The target is a sterol-binding protein from Saprospirales, or possibly one domain of it: MTFEEFKAGVEKAGAKAPNLGKSLKLNLDEGTIHIDMTGDNGAVVTEEDKEADTVVTTNVDTLDQLRTGQLNPMMAMMGGKVKIKGDMGLAMKLQGLLS

The starting binder is a nanobody of 126 residues: QVQLVESGGGLVQPGGSLRLSCAASGFEDSGLPIDEMGWFRQAPGQGLEAVAAIDVRSGRTYYADSVKGRFTISRDNSKNTLYLQMNSLRAEDTAVYYCAAGTSSYDYGGIYILYWGQGTLVTVSS

Here is the predicted structure of the unmutated complex.
Amino acid sequence: MTFEEFKAGVEKAGAKAPNLGKSLKLNLDEGTIHIDMTGDNGAVVTEEDKEADTVVTTNVDTLDQLRTGQLNPMMAMMGGKVKIKGDMGLAMKLQGLLS
Amino acid sequence: QVQLVESGGGLVQPGGSLRLSCAASGFEDSGLPIDEMGWFRQAPGQGLEAVAAIDVRSGRTYYADSVKGRFTISRDNSKNTLYLQMNSLRAEDTAVYYCAAGTSSYDYGGIYILYWGQGTLVTVSS
């Protein structure tokens, strides 16, 4: 999966995102994706390398493995394949979206 | 509804010990069987650090290099409670400690969901 294909998927999912009053940055080996969830008409997704409330550092291959179930998130974090910095409150709010 | 509740944090001197607990509830009733549990920590101004994890089915454990030999993760299946025994504590262990549980939906090819507690503060200071 290319960076552009992955970003397109993020844009599609982001169109449905609720206003969480927060922003998320994906620092990927392949590039940067900034996701602003402060609006009422879905998330604003850009490639700007600017501040976000939560920063996830990883790469596209790892995210694709997580998406396809080939890697679980806890083991990815234990192995250093995914790093998270910033507001943990955002992660807790996202936890309930799948209930 | 699902819930993770941490306890056992507090102030301790260097070289001391603490035992953290995490009670998990509501997961079976919600069709969200727990696959693994773990502890993560975040010191002020720092990123989230993985500390330890345990695979629920196999009992296999995993530890960050920084805590190997000092921390022990364990779980009581009958109480659905996760523990972290922290020995030989150091100032750099000061952090908010979060319990996490990983689950899969019952659907075939189900979505993996990672649930978090609110955290418990551990302060290691003279």
């Amino acid at each position: 999966m290319t960076f552009e294909e992955f970003k397109a998927g993020v844009e599609k999912a982001g169109a449905k995102a609720p206003n969480l009053g927060k922003s998320l940055k994906l620092n990927l080996d392949e590039g940067t994706i900034h996701i602003d969830m402060t609006g009422d008409n879905g998330a604003v997704v850009t490639e700007e390398d600017k501040e976000a409330d939560t920063v996830v550092t990883t790469n596209v291959d790892t995210l694709d493995q997580l998406r396809t179930g080939q890697l679980n998130p806890m083991m990815a974090m234990m192995g250093g394949k995914v790093k998270i910095k910033g507001d943990m409150g955002l992660a807790m709010k996202l936890q309930g979206l799948l209930s | 509804q699902v819930q993770l509740v941490e306890s056992g944090g507090g102030l301790v001197q260097p070289g001391g010990s603490l035992r953290l607990s995490c009670a998990a509830s509501g997961f079976e009733d919600s069709g969200l069987p727990i696959d693994e549990m773990g502890w993560f920590r975040q010191a002020p101004g720092q990123g989230l650090e993985a500390v330890a994890a345990i695979d629920v089915r196999s009992g296999r454990t995993y530890y960050a290099d920084s805590v190997k030999g000092r921390f022990t993760i364990s779980r009581d299946n009958s109480k659905n409670t996760l523990y972290l025994q922290m020995n030989s504590l150091r100032a750099e262990d000061t952090a908010v400690y979060y319990c996490a549980a990983g689950t899969s939906s019952y659907d075939y090819g189900g979505i993996y969901i990672l649930y978090w507690g609110q955290g418990t503060l551990v302060t290691v200071s003279s």

The site is largely helical and rich in methionine. Binder Phe40, Leu48, Ala50, Ala53, Tyr62 and Trp116 together cover target Met74, Met75, Met77, Met78 and Met88. Binder Glu36, in CDR1, hydrogen-bonds to target Asn72, while CDR3 residues 112 to 115 lie against target Asn72, Pro73, Met74, Gln95 and Leu98. Numbering runs sequentially along each chain and follows no antibody scheme. Every structure and outcome here reflects a computational prediction, not a laboratory measurement.

Each mutant is built on the current lead and compared with it, beginning with the starting design.

After Glu36Val, Met37Trp and Leu114Trp, predicted affinity for the target is greatly reduced. Binder Glu36 and Leu114 both rest on target Met74 in the current lead, while Met37 only grazes it. The mutant cannot be placed reliably, so its contacts are unknown. Two large indole rings may crowd this region, but no single change can be blamed.

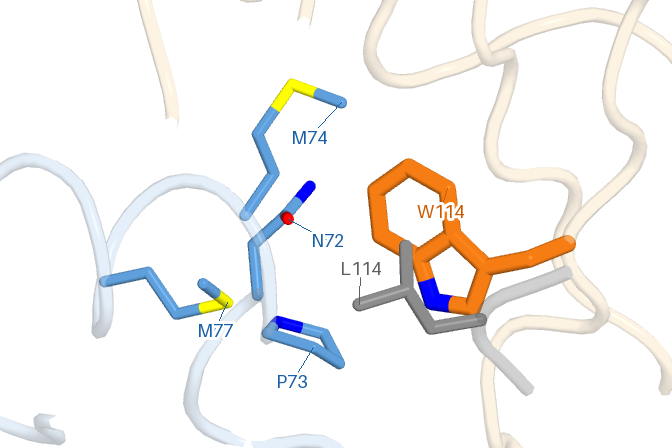
Leu114Trp near target Asn72, Pro73, Met74 and Met77, with the old side chain gray, the new one orange and target residues blue. These views use one predicted model apiece and draw its polar contacts as dashes; the text counts only contacts that most of the models share.

Against the target, the Glu36Ser, Tyr112Val and Leu114Arg form is predicted to perform worse than the current lead. Again no dependable binding geometry emerges. The shorter side chains may fail to reach target Asn72 and Pro73, and arginine brings a charge where leucine meets the nonpolar target Met74.

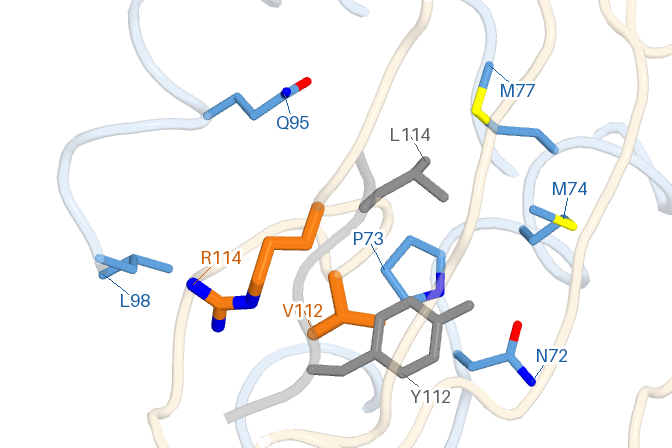
Tyr112Val and Leu114Arg, overlaid on the earlier design's pose, with target Asn72, Pro73, Met74 and Gln95.

With Tyr112His, the binder is expected to grip the target better. Histidine keeps tyrosine's contacts with target Asn72 and Pro73 and adds a hydrogen bond to Asn72, while binder Ile111 gains contact with target Arg67. A compact ring that can both pack and hydrogen-bond plausibly suits this polar edge of the site. This mutant becomes the current lead.

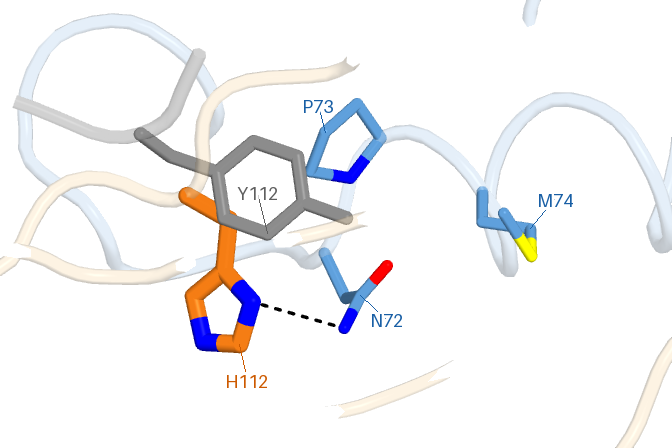
Tyr112His with target Asn72, Pro73 and Met74.

The mutant carrying Gly38Ile and Leu114Gln is modelled as a far looser binder than the current lead, and its position on the target is uncertain. Before the changes, binder Gly38 just brushes target Met74, and Leu114 lies against target Pro73 and Met74, with a backbone hydrogen bond to target Gln95. Isoleucine may overfill a small space, and glutamine may be too polar to replace leucine.

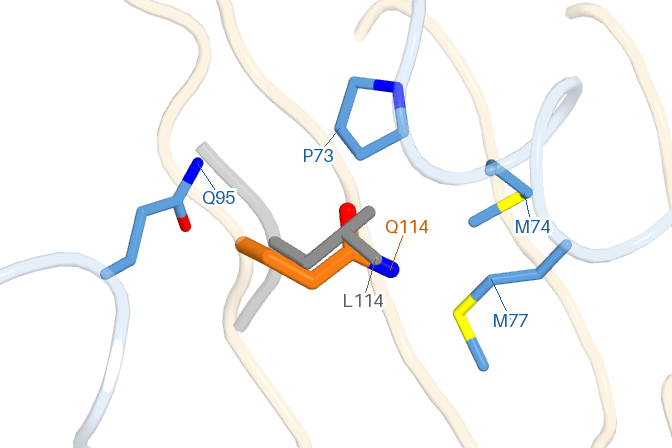
Leu114Gln, overlaid on the earlier design's pose, with target Pro73, Met74, Met77 and Gln95.

The computed affinity conferred by Glu36Ile, His112Leu and Leu114Ala falls far below that of the current lead. There is no trustworthy complex to inspect. Still, neither isoleucine nor leucine can make the side-chain hydrogen bonds that binder Glu36 and His112 offer target Asn72, and alanine at 114 has much less surface for covering target Pro73 and Met74.

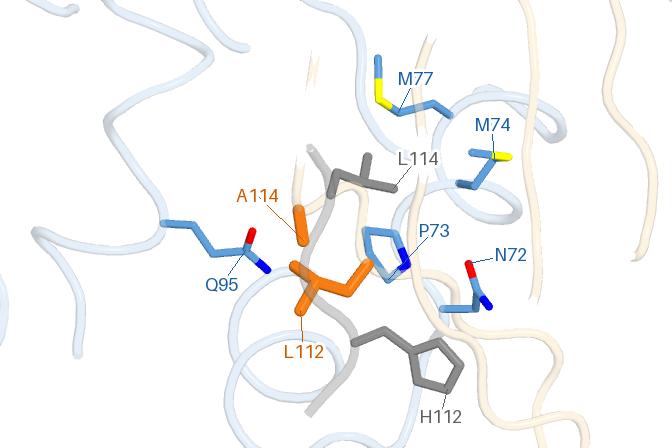
His112Leu and Leu114Ala, overlaid on the earlier design's pose, with target Asn72, Pro73, Met74 and Gln95.

After Gly102Glu, Gly109Pro and Ile113Arg, all in CDR3, predicted affinity improves. Whereas glycine hardly reaches target Met74, Glu102 packs against target Pro73 and Met74 and hydrogen-bonds to both target Asn72 and the Met74 backbone. Binder Pro109 makes no lasting contact, and Arg113 leans on target Gln95 as isoleucine does.

Elsewhere, binder Tyr62 gains target Met78, but Glu36 gives up its bond to target Asn72, and binder Leu48 and Ala53 lose target Met77 and Met74, respectively. The new glutamate bonds are the likeliest source of the gain, though that change is not tested alone. All three changes carry forward.

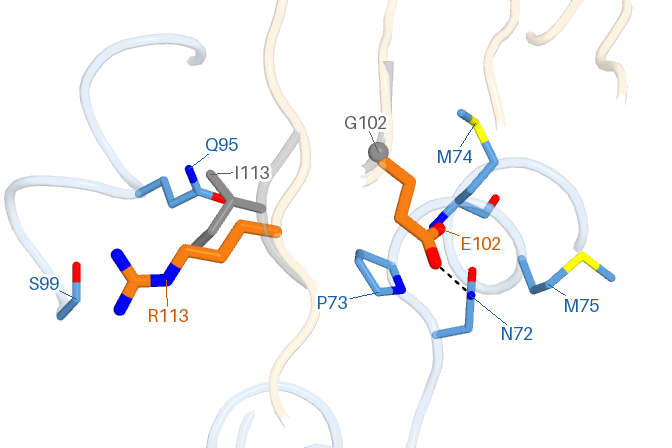
Gly102Glu and Ile113Arg with target Asn72, Pro73, Met74 and Gln95.

The Glu28Ala form is predicted to perform on a par with the current lead. Neither side chain at this CDR1 position steadily touches the target, which probably explains why removing the charge matters so little. The change is not kept.

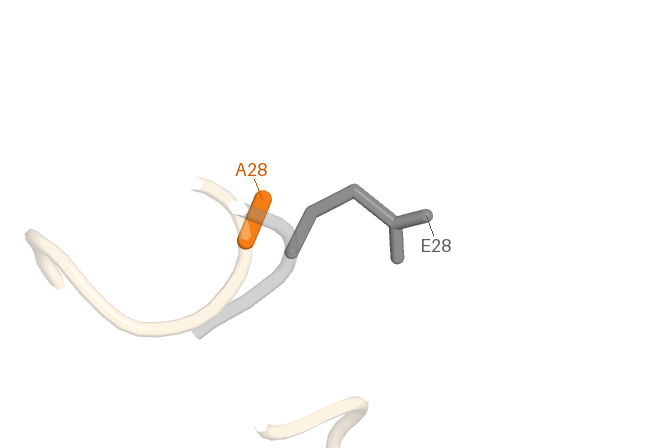
Glu28Ala, with no target residue near enough to be drawn.

With Met37Pro, Tyr62Met and Glu102Ser, the modelled grip on the target is about the same. Binder position 37 still only skims target Met74, and Met62 touches target Met75 as well as Met78. Ser102 retains the hydrogen bond to target Asn72 but loses glutamate's other contacts. That one bond may suffice, or the added packing at 62 may offset the loss. The current lead stays.

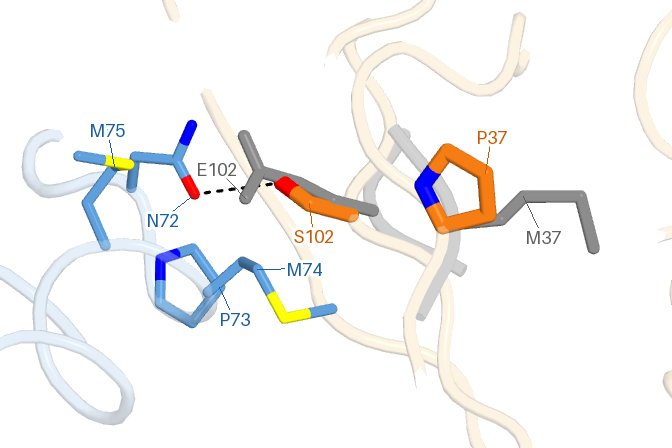
Glu102Ser and Met37Pro with target Asn72, Pro73, Met74 and Met75.

Glu36Leu with Gly38Met gives a binder predicted to be looser than the current lead. Leu36 keeps contact with target Met74, Met38 now presses on it too, and binder Trp116 gains target Met88. However, binder Phe40 and Leu114 both lose Met74, and binder Tyr98 loses target Met92. The long side chain at 38 seems to win its contact by displacing its neighbours, and the pair is dropped.

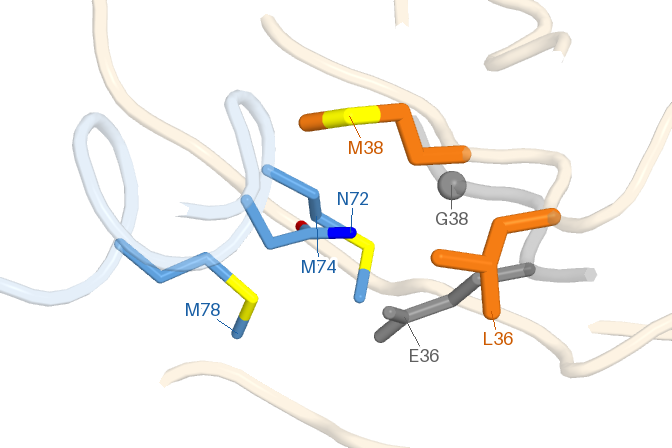
Glu36Leu and Gly38Met with target Asn72, Met74 and Met78.

The expected affinity conferred by Glu36Tyr, Asp55Asn and Tyr108Asn roughly equals that of the current lead. Tyr36 spreads over target Asn72, Met74 and Met75, where glutamate meets only Met74, and binder positions 55 and 108 have no stable contact before or after. Binder Ala53 regains target Met74, Tyr62 trades target Met78 for Met75, and Leu114 loses its backbone bond to target Gln95. Gains and losses appear to cancel, and nothing is kept.

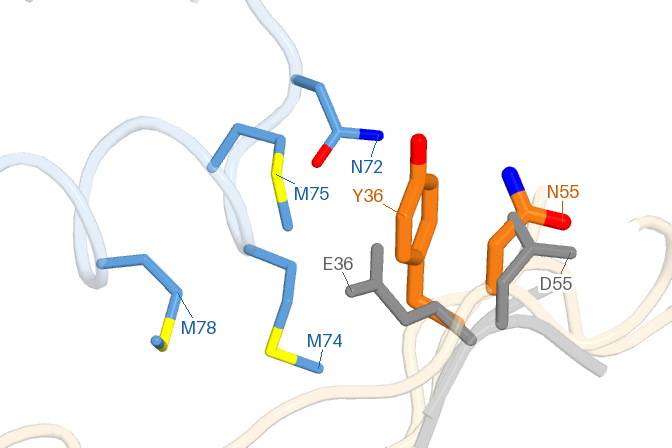
Glu36Tyr and Asp55Asn with target Asn72, Met74, Met75 and Met78.

After Glu36Leu and Gly38Ala, computed affinity is improved. Leu36 reaches target Met75 in addition to Met74, Ala38 turns glycine's glancing touch on Met74 into packing, and binder Gln42 gains target Met88. This mutant differs from the earlier Glu36Leu and Gly38Met pair only at 38, so the predictions prefer alanine to methionine there. A methyl group presumably fills the space without disturbing the neighbours, while leucine's own contribution remains unresolved. Both changes enter the current lead.

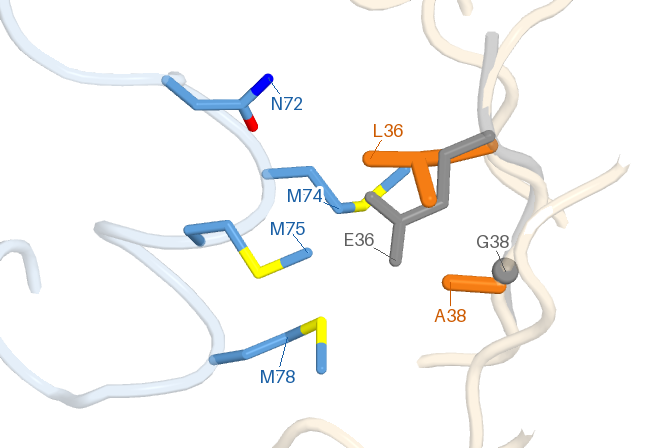
Glu36Leu and Gly38Ala with target Asn72, Met74, Met75 and Met78.

Against the target, the Tyr62His form is expected to do about as well as the current lead. Either ring rests on target Met78, suggesting that this CDR2 position needs nothing unique to tyrosine. Tyr62 stays.

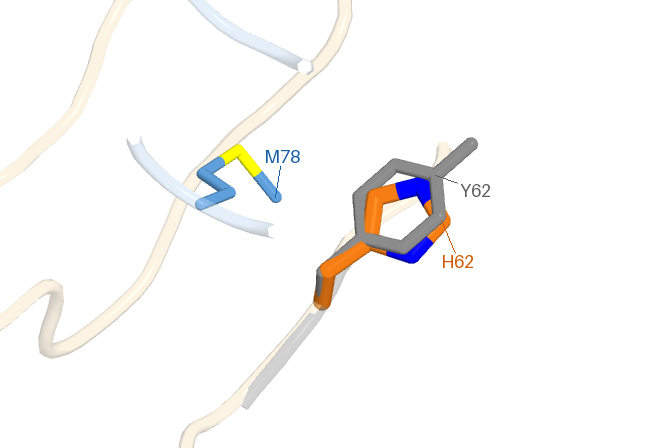
Tyr62His with target Met78.

With Ala38Val, Tyr62Glu and Glu102Tyr, the binder is predicted to grip far worse, and no reliable placement is found. Branched valine may be too wide beside target Met74, and glutamate at 62 puts a charge where a ring meets target Met78. Tyrosine at 102 also removes the carboxylate suited to target Asn72 and the Met74 backbone. Any of these could contribute.

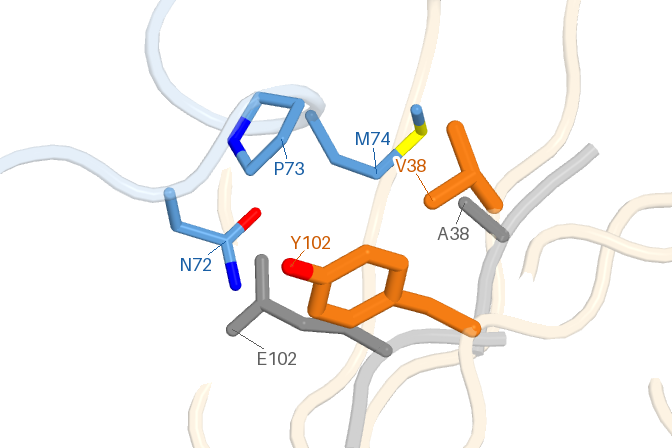
Glu102Tyr and Ala38Val with target Asn72, Pro73 and Met74.

Glu102Asp yields a binder modelled as about as tight as the current lead. The shorter acid keeps the hydrogen bond to target Asn72 and the packing on Met74, but loses target Pro73 and the bond to the Met74 backbone. Binder His112, whose bond to target Asn72 has lapsed in the current lead, forms it again and perhaps compensates. Glu102 is retained.

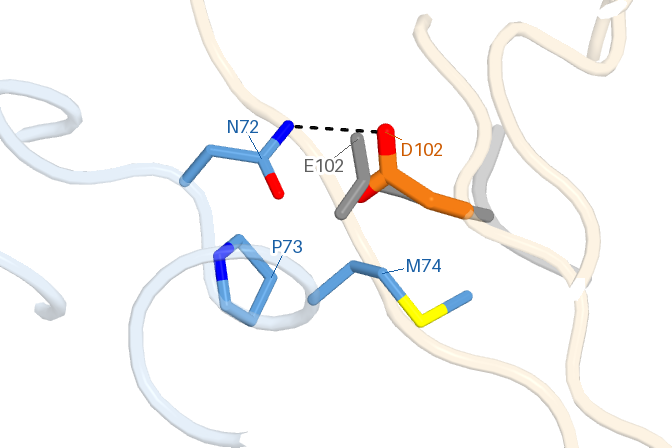
Glu102Asp with target Asn72, Pro73 and Met74.

The predicted affinity conferred by Leu36Pro, Ala53Ser and Leu114Tyr trails that of the current lead by a wide margin. All three original residues make nonpolar contacts: Leu36 with target Met74 and Met75, Ala53 with target Met78, and Leu114 with target Pro73 and Met74. The new contacts cannot be assigned with confidence. Proline may distort the backbone, serine adds polarity, and tyrosine may be too bulky.

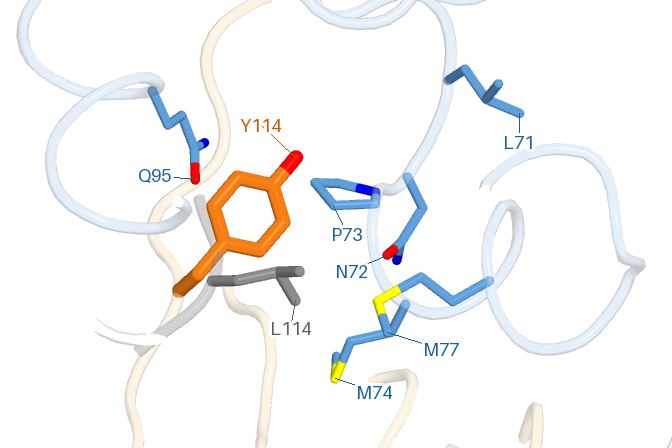
Leu114Tyr with target Pro73, Met74, Met77 and Gln95.

After Ser105Pro and His112Tyr, expected affinity improves. The restored Tyr112 keeps histidine's contact with target Pro73 and its backbone bond to target Gln95, and adds packing on target Asn72. Binder position 105 has no persistent contact in either form, though proline may stiffen CDR3.

Recall that histidine is favored over tyrosine in the starting design. With binder Glu102 now bonding to target Asn72, histidine may have lost its advantage, or the gain may come from the proline. Both changes are kept.

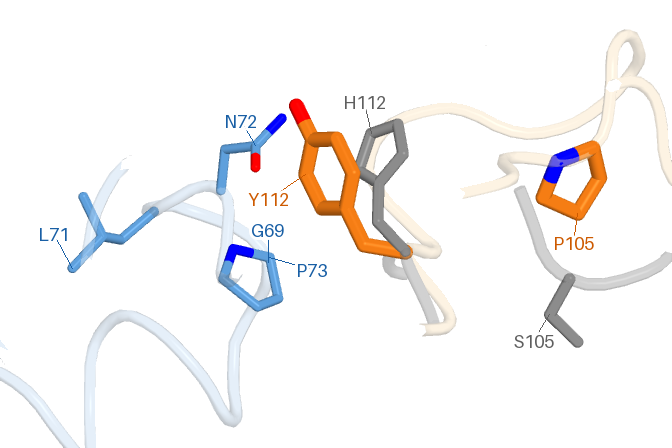
His112Tyr and Ser105Pro with target Gly69, Leu71, Asn72 and Pro73.

This mutant is the best design overall, with a confidently modelled interface and far better predicted binding than the start. It carries Glu36Leu, Gly38Ala, Gly102Glu, Ser105Pro, Gly109Pro and Ile113Arg: QVQLVESGGGLVQPGGSLRLSCAASGFEDSGLPIDLMAWFRQAPGQGLEAVAAIDVRSGRTYYADSVKGRFTISRDNSKNTLYLQMNSLRAEDTAVYYCAAETSPYDYPGIYRLYWGQGTLVTVSS

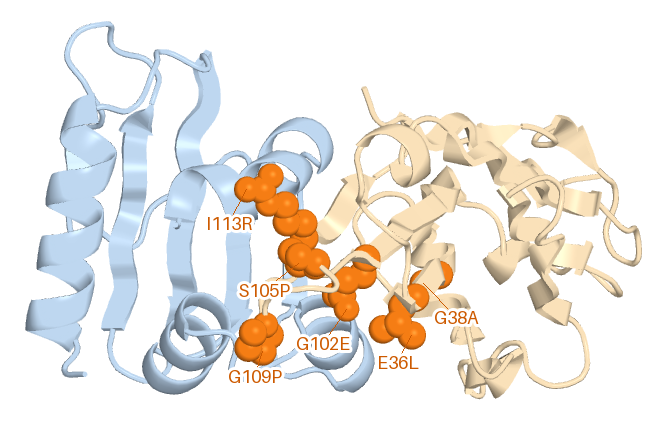
The whole final complex, with the target pale blue, the binder pale orange and side chains that differ from the start as orange spheres.

For this target, the predictions favor a close-fitting nonpolar surface over the methionines, edged with hydrogen bonds. Binder Leu36, Ala38, Phe40 and Leu114 surround target Met74. Binder Ala50, Ala53 and Tyr62 cover target Met78, with histidine or methionine also tolerated at 62. Framework Leu48, Tyr98 and Trp116 together cover target Met77, Met88 and Met92, and binder Gln42 and Leu48 bond to the target backbone at Gly86 and Ile84.

At the polar edge, the predictions favor a hydrogen-bond partner for target Asn72 at binder position 102. Glutamate serves, as do aspartate and, alongside other changes, serine. Position 112 suits a ring against target Pro73, either histidine or tyrosine depending on the surrounding sequence.

The predictions argue against anything larger than alanine at binder position 38, and against replacing binder Leu114: every mutant that does either fares worse, although each carries other changes too. Above all, they favor filling the space around target Met74 without crowding the residues already in contact with it.